Target, a DUF1036 domain-containing protein from Paraburkholderia (possibly a single domain of it): MTINQKVSTMTAVLMGVLLAPLPVWSQPCKLVEMKVTGQTARAKNVSIDLGEASPADPSSPVVYQGPPRIRVGSGATCTASSDVSLIEGKQWLARDKVYISTFSGSENVVFAVDARTCRTVWKSPVFEGESARYRNGALIMDKKRVRLDKACLPVR

Starting binder, a 125-residue nanobody: EVQLVESGGGLVEAGGSLRLSCVASGLPSSIYSMAWFRQVPGQEREFVSHILLSGSWTYYADSVKGRFTISRDNAKNAMYLQMNELKPDDTAVYYCAALEGDLRGFIRASAYDFWGQGTQVTVSS

Computed backbone of the complex, before any changes:
Amino acid sequence: MTINQKVSTMTAVLMGVLLAPLPVWSQPCKLVEMKVTGQTARAKNVSIDLGEASPADPSSPVVYQGPPRIRVGSGATCTASSDVSLIEGKQWLARDKVYISTFSGSENVVFAVDARTCRTVWKSPVFEGESARYRNGALIMDKKRVRLDKACLPVR
Amino acid sequence: EVQLVESGGGLVEAGGSLRLSCVASGLPSSIYSMAWFRQVPGQEREFVSHILLSGSWTYYADSVKGRFTISRDNAKNAMYLQMNELKPDDTAVYYCAALEGDLRGFIRASAYDFWGQGTQVTVSS
């Protein structure tokens, strides 16, 4: 009996405030790594045709030519900028945006592209070394950590 | 000994066409792909086009896409660059190059292990 009263009182106060569902646009941005099969990347209801894939070869990673063609659900396909080319590494879905890793030699650039319009909404600085990673709520580009805001864009 | 020998350069009027050839000899079996680069004096070598030795995957710089076609004849150990709709800005020395390594490097001149001597292309206005 005593335990139920304490739990009920604290739970009622906290649950009354914290249990209200938040709108999707107010939630923290999370990147979902897209799964690549053939030349198509998928996560949730988003699919991306990454362009012509290089043949499988043990001496070289697969490279996709781009530009990506993006479809959300049963919607129309749009095509990203031709600058979003030479795709290798990881792609992520972030709400209404896709994050696409590109390269040029040892240099990397990540693009954030609106999934419905295919507009480039952000482009990383050039960075060298490993392709971008997503870890602990941030994009890791070389030694720099970049957090994303609630609109799934880099915090300034 | 590895040799790459370009030919087919010359003087052409704007809007004209040229076909460059690169004949390879002594390539190691580890060569994965070949490319064309071009260079204007005082500038770095610029990527033009790339082809896998299988011939199955080609890539073009945006500045030449739709105008240039790279191809390969494995029986002749030859690579070609068909250049159509030539512009004065295409004036350069064109180099053939061969890559042993990872495809990530194919767009950068510094990744290429073997080079030809170059052939001059001059496009007059």

The site combined the target's loop residues between E52 and Q65, a patch around L86 and E88, and the stretch from F103 to N108. The nanobody's CDR2 lay against target E52, S54, P55, V63 and Q65, while CDR3 reached from target S60 and P61 across to L86, E88 and the F103 stretch. Numbering is sequential along each chain and follows no antibody scheme. All structures and outcomes here were computed, and none came from an assay. Each trial introduced mutations into the best design so far, called the template, and was judged against it.

Trial 1 changed two CDR2 residues, S to W at position 56 and Y to M at position 59. S56 only grazed target E52 and P55, whereas Y59 rested against target Q65 and L86. The pair was predicted to be deleterious and was dropped. The variant could not be placed reliably on the target. A bulky indole may have crowded the loop, or methionine may have been a poor substitute for the flat ring, but the two effects could not be separated.

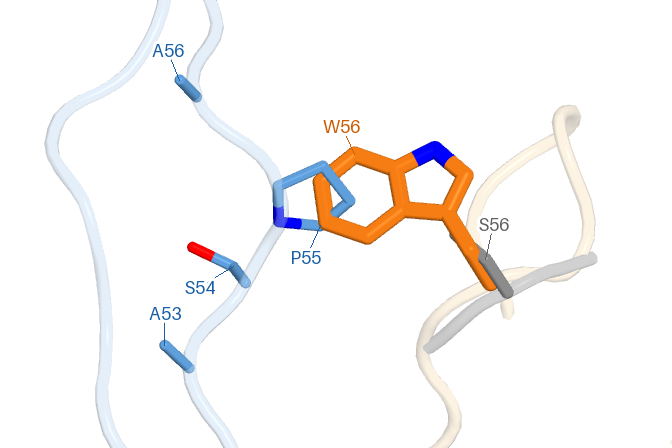
S to W at position 56, overlaid on the template's pose near target A53, S54, P55 and A56, with the old side chain gray, the new one orange and target residues blue. These views use one predicted model apiece and draw its polar contacts as dashes; the discussion ignores those that don't recur across predictions.

Trial 2 made one CDR2 mutation, T to Q at position 58, where the backbone hydrogen-bonded to target Q65. Computed binding went up sharply, and the variant became the template. Q58 kept the same backbone bond and added no contact, so the interface did not explain the gain. Removing a β-branched side chain may have let this part of CDR2 settle more favorably.

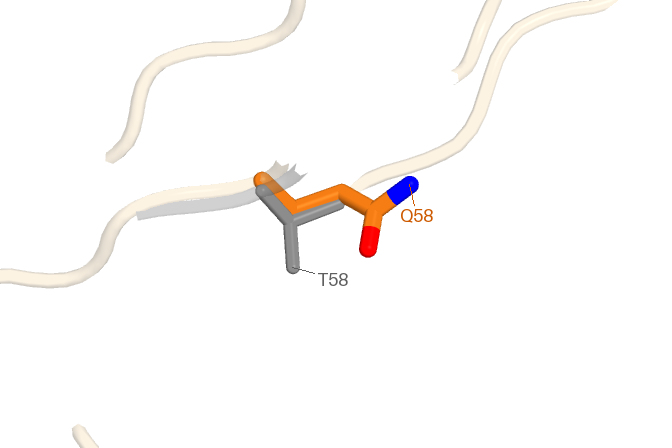
T to Q at position 58, with no target residue near enough to be drawn.

Trial 3 combined I to V at position 31 in CDR1 with S to E at position 110 in CDR3. Neither original residue had a lasting contact with the target. The variant was predicted to bind more tightly, and both mutations were carried forward. The new residues also stayed off the target, but binder I107 gained a contact with target S104 and binder Y32 lost one with target S60. Any benefit was probably indirect, through the way the loops sat.

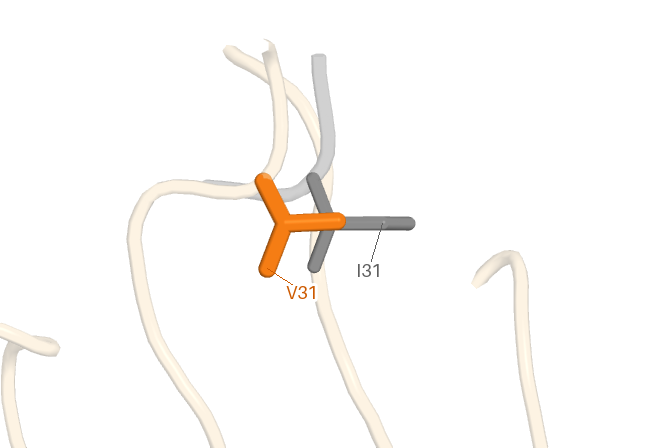
I to V at position 31, with no target residue within drawing range.

Trial 4 paired Y to R at position 32 with L to H at position 103. In CDR1, Y32 leaned on target D57, and in CDR3 the backbone of L103 hydrogen-bonded to target S60. Together the mutations were predicted to diminish binding greatly, and the template stood. No dependable pose emerged. Arginine beside an aspartate might seem attractive, but the variant gave up both an aromatic ring and a hydrophobic side chain, and either loss could have outweighed a new charge pair.

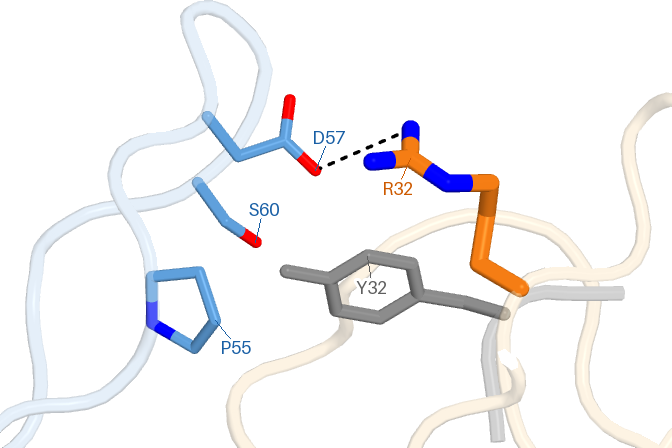
Y to R at position 32, shown with target P55, D57 and S60.

Trial 5 introduced W to H at position 57 and L to E at position 103. W57 hydrogen-bonded to the backbone of target E52 and A53 and lay against those residues as well as S54, P55, V63 and Q65. L103 still made its backbone bond to target S60. The prediction was strongly deleterious, so neither mutation was kept. The complex had no well-defined arrangement. Histidine covers much less surface than tryptophan, and glutamate would bring a charge near hydrophobic target V63, so either could have been responsible.

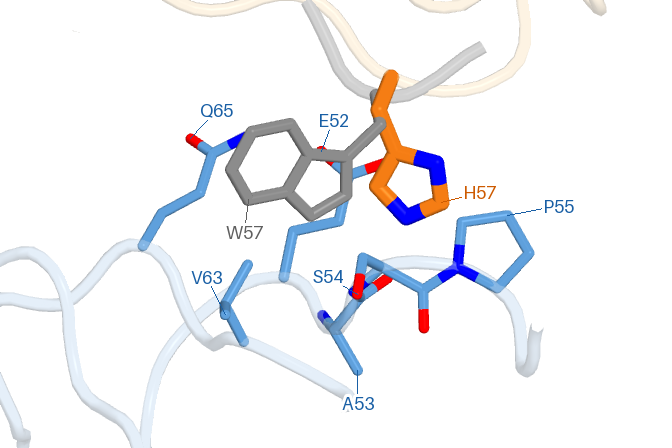
W to H at position 57, overlaid on the template's pose among target E52, A53, S54, P55, V63 and Q65.

Trial 6 made two CDR3 mutations, F to L at position 106 and R to K at position 108. F106 sat against target L86 and F103. R108 touched target S104, hydrogen-bonded to its backbone and formed a salt bridge with target E107. The combination was predicted to boost binding and became the template. L106 retained only the L86 contact, while K108 kept the salt bridge and lay along target S104 and G105. Elsewhere, binder D62 gained a hydrogen bond to target S82, binder D102 reached target S60, and binder R104 lost a bond to the backbone of target G105. Smaller side chains of similar character may have fitted better, though this trial alone could credit neither.

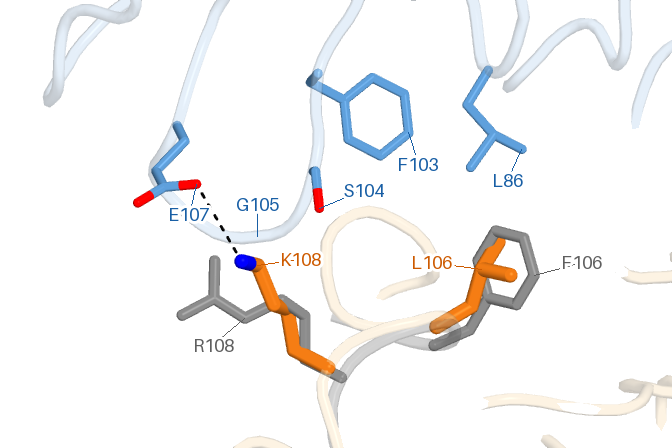
R to K at position 108 and F to L at position 106, with target L86, F103, S104, G105 and E107.

Trial 7 reversed one of those mutations, K to R at position 108. The lysine touched target S104 and G105 and paired with E107. Computed binding went down steeply, and K108 stayed. Arginine preserved the salt bridge and the G105 contact but no longer reached S104. Positive charge was therefore not the whole requirement, and the slimmer lysine probably suited this spot better than a broad guanidinium group, at least alongside binder L106.

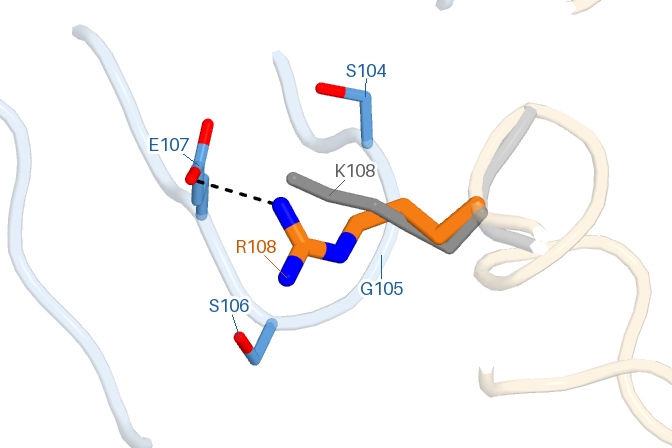
K to R at position 108, beside target S104, G105, S106 and E107.

Trial 8 tested R to Y at position 104 in CDR3. The arginine lay against target P61 and F103 and shared a backbone hydrogen bond with target G105. This variant was predicted to bind far more weakly and was set aside. Its position on the target was too uncertain to read contacts from. A rigid, neutral ring presumably could not replace a long, flexible cation that had paired with target E88 in the starting design.

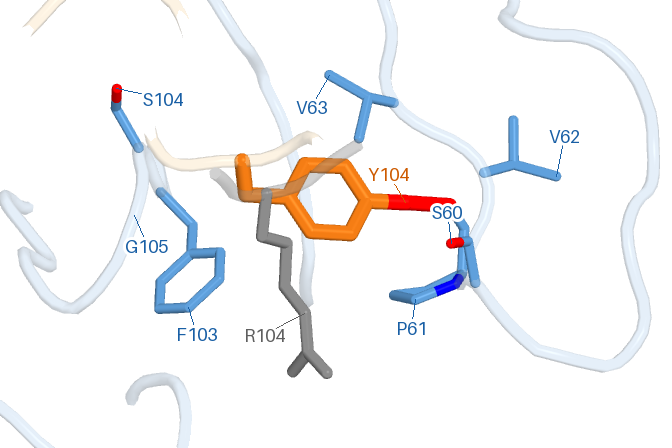
R to Y at position 104, with target S60, P61, V63, F103 and G105 among the residues drawn.

Trial 9 went from V to I at position 31, where the valine had no consistent contact with the target. Restoring isoleucine was predicted to be highly deleterious, so valine remained. I31 did not engage the target either, and the only contact lost was between binder K108 and target S104. That hardly explained so large an effect, but the comparison did support a preference for valine, perhaps through packing within the nanobody.

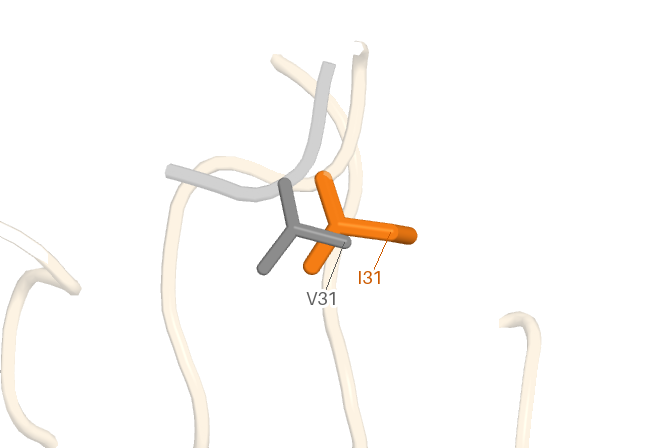
V to I at position 31, with no target residue close enough to appear.

Trial 10 combined Y to Q at position 32 with I to W at position 107. Y32 contacted target D57 and S60, and I107 in CDR3 contacted target L86 and S104. A large fall in computed binding followed, and the template was unchanged. The variant found no trustworthy docking position. Glutamine may have lacked the ring's packing surface, or tryptophan may have been too large for the space beside target L86.

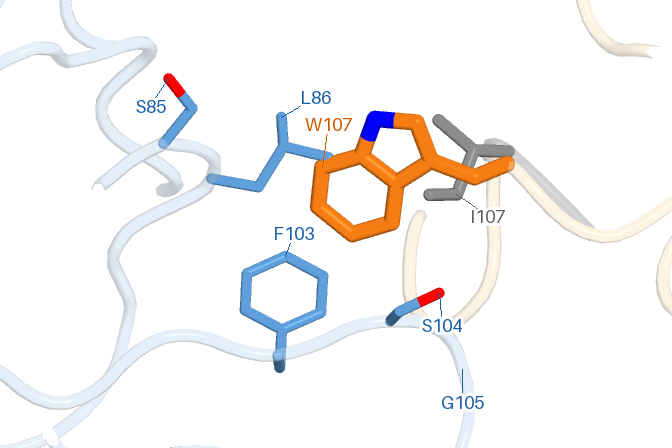
I to W at position 107, overlaid on the template's pose with target S85, L86, F103, S104 and G105.

Trial 11 reversed a CDR3 charge, E to R at position 100, a residue with no stable contact on the target. The mutation was predicted to be beneficial and joined the template. R100 made no such contact either, but its neighbors adjusted. Binder L103 gained packing against target S60, binder R104 a hydrogen bond to the backbone of target G105, and binder L106 a contact with target F103. Binder D102 lost target S60, and binder I107 lost target S104. Arginine may have reshaped the loop or better complemented a site bearing several acidic residues.

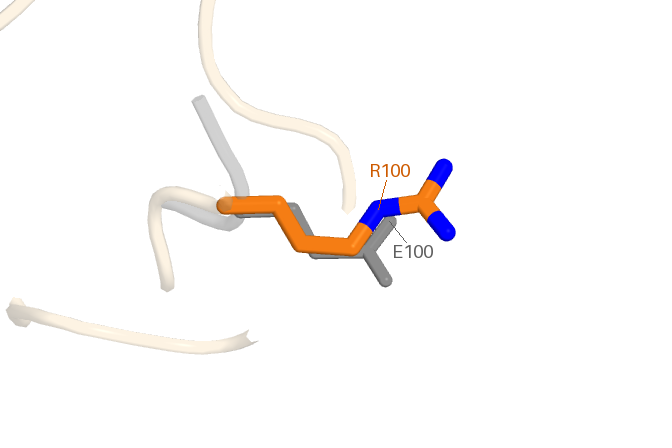
E to R at position 100, with no target residue in drawing distance.

Trial 12 changed D to Y at position 102 in CDR3. The aspartate touched target P61 and made a backbone-to-backbone hydrogen bond with target S59. The tyrosine variant was predicted to bind more weakly and was not kept. Y102 still met P61 but lost the backbone bond. Binder L103, R104 and L106 lost contacts with target S60, P61 and F103, respectively, although binder W57, R104 and I107 gained others with target P55, E88 and S104. The larger ring probably nudged CDR3 out of its preferred position.

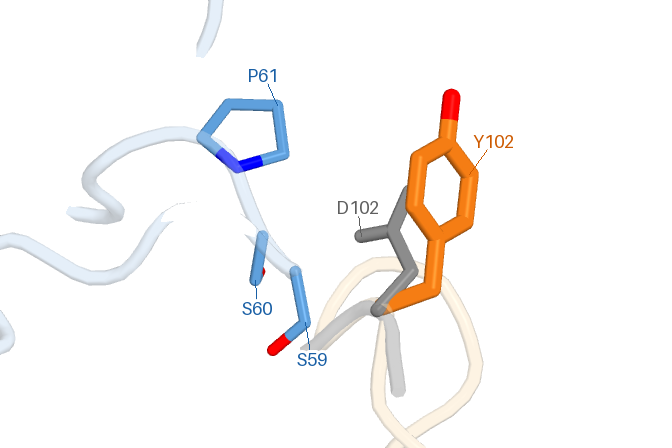
D to Y at position 102, next to target S59, S60 and P61.

Trial 13 made the single mutation W to F at position 57. The tryptophan contacted target E52, A53, S54, V63 and Q65 and hydrogen-bonded to the backbone of the first two. Phenylalanine was predicted to diminish binding severely, and W57 was retained. No convincing complex formed in the prediction. Phenylalanine is smaller and lacks the indole NH, which suggested that this site needed tryptophan's breadth, its hydrogen-bond donor, or both.

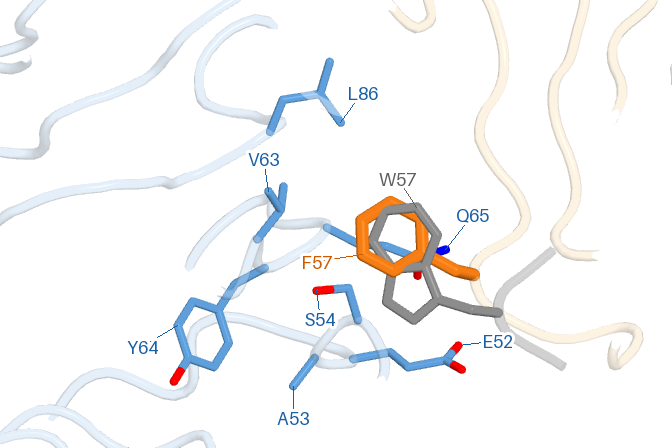
W to F at position 57, surrounded by target E52, A53, S54, V63, Y64, Q65 and L86.

Trial 14 paired G to A at position 101 with L to F at position 103, both in CDR3. G101 brushed target S59 and S60, while L103 nestled against target S60 and V63 and bonded to S60 through its backbone. Computed binding went down markedly, and both mutations were discarded. A101 had no persistent contact, and F103 of the binder touched target S54 and V63 but lost S60 altogether. Binder Y32, W57 and D102 also came away from target D57, A53 and P61, respectively. Extra bulk at either position, or the loss of glycine's flexibility, may have displaced the loop.

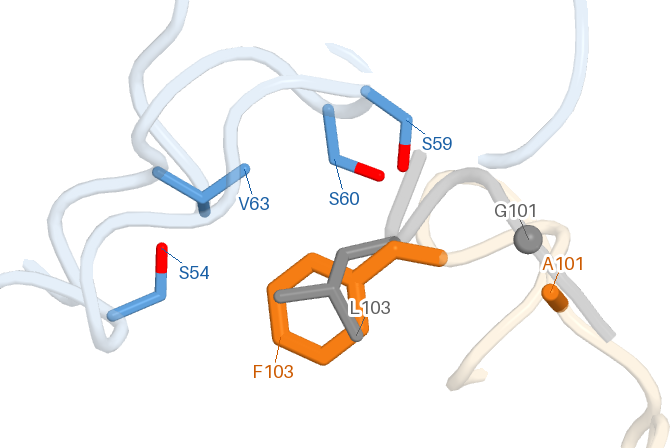
L to F at position 103 and G to A at position 101, with target S54, S59, S60 and V63.

Trial 15 revisited R to Y at position 104, now with R100 present. Here R104 lay against target P61 and F103, formed a salt bridge with E88, and hydrogen-bonded to N108 and the backbone of G105. The mutation was predicted to be strongly deleterious, and the template held. Y104 kept only the contact with target F103, while binder L103 and L106 lost their packing against target S60 and F103. The likely cause was that tyrosine could not reproduce arginine's charge and hydrogen-bond network.

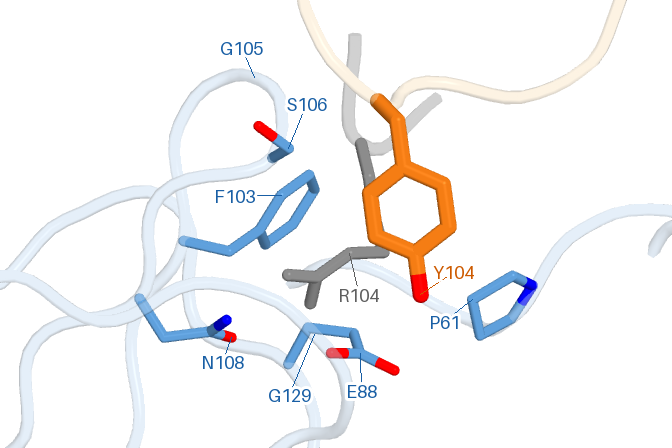
R to Y at position 104, with target P61, E88, F103, G105, S106, N108 and G129.

The best design overall came from trial 11. It carried V31, Q58, R100, L106, K108 and E110, had a confidently modelled interface, and was predicted to bind far more tightly than the starting nanobody.

Final sequence: EVQLVESGGGLVEAGGSLRLSCVASGLPSSVYSMAWFRQVPGQEREFVSHILLSGSWQYYADSVKGRFTISRDNAKNAMYLQMNELKPDDTAVYYCAALRGDLRGLIKAEAYDFWGQGTQVTVSS

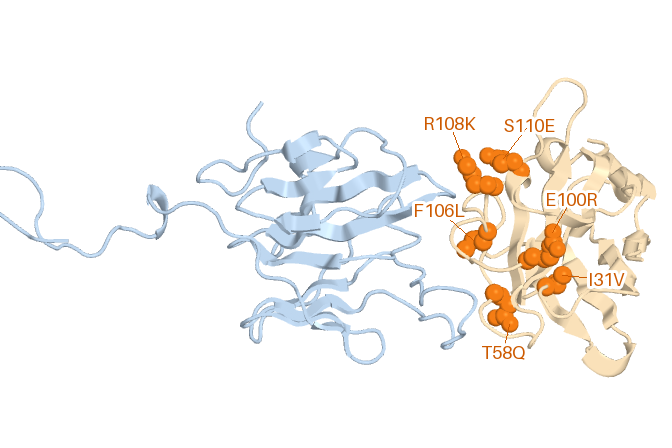
The whole final complex, with the target pale blue, the binder pale orange and side chains that differ from the start as orange spheres.

Against this target, the predictions favored three well-matched binder side chains: tryptophan at 57 to cover the E52 to Q65 loop surface and bond to its backbone, arginine at 104 to reach E88, G105 and N108, and lysine at 108 to lie along S104 and G105 while pairing with E107. A compact aspartate at binder position 102 suited the backbone contact with target S59. The best design also kept binder Y32 against target D57, binder L103 against target S60 and V63, and binder Y59, L106 and I107 around target L86, although these positions were changed only in pairs. Binder Q58, V31 and R100 were favored without steady side-chain contacts of their own, so positions that may shape the loops deserve attention too. The predictions argued against a smaller ring at 57, tyrosine at 102 or 104, and even the conservative returns to arginine at 108 and isoleucine at 31.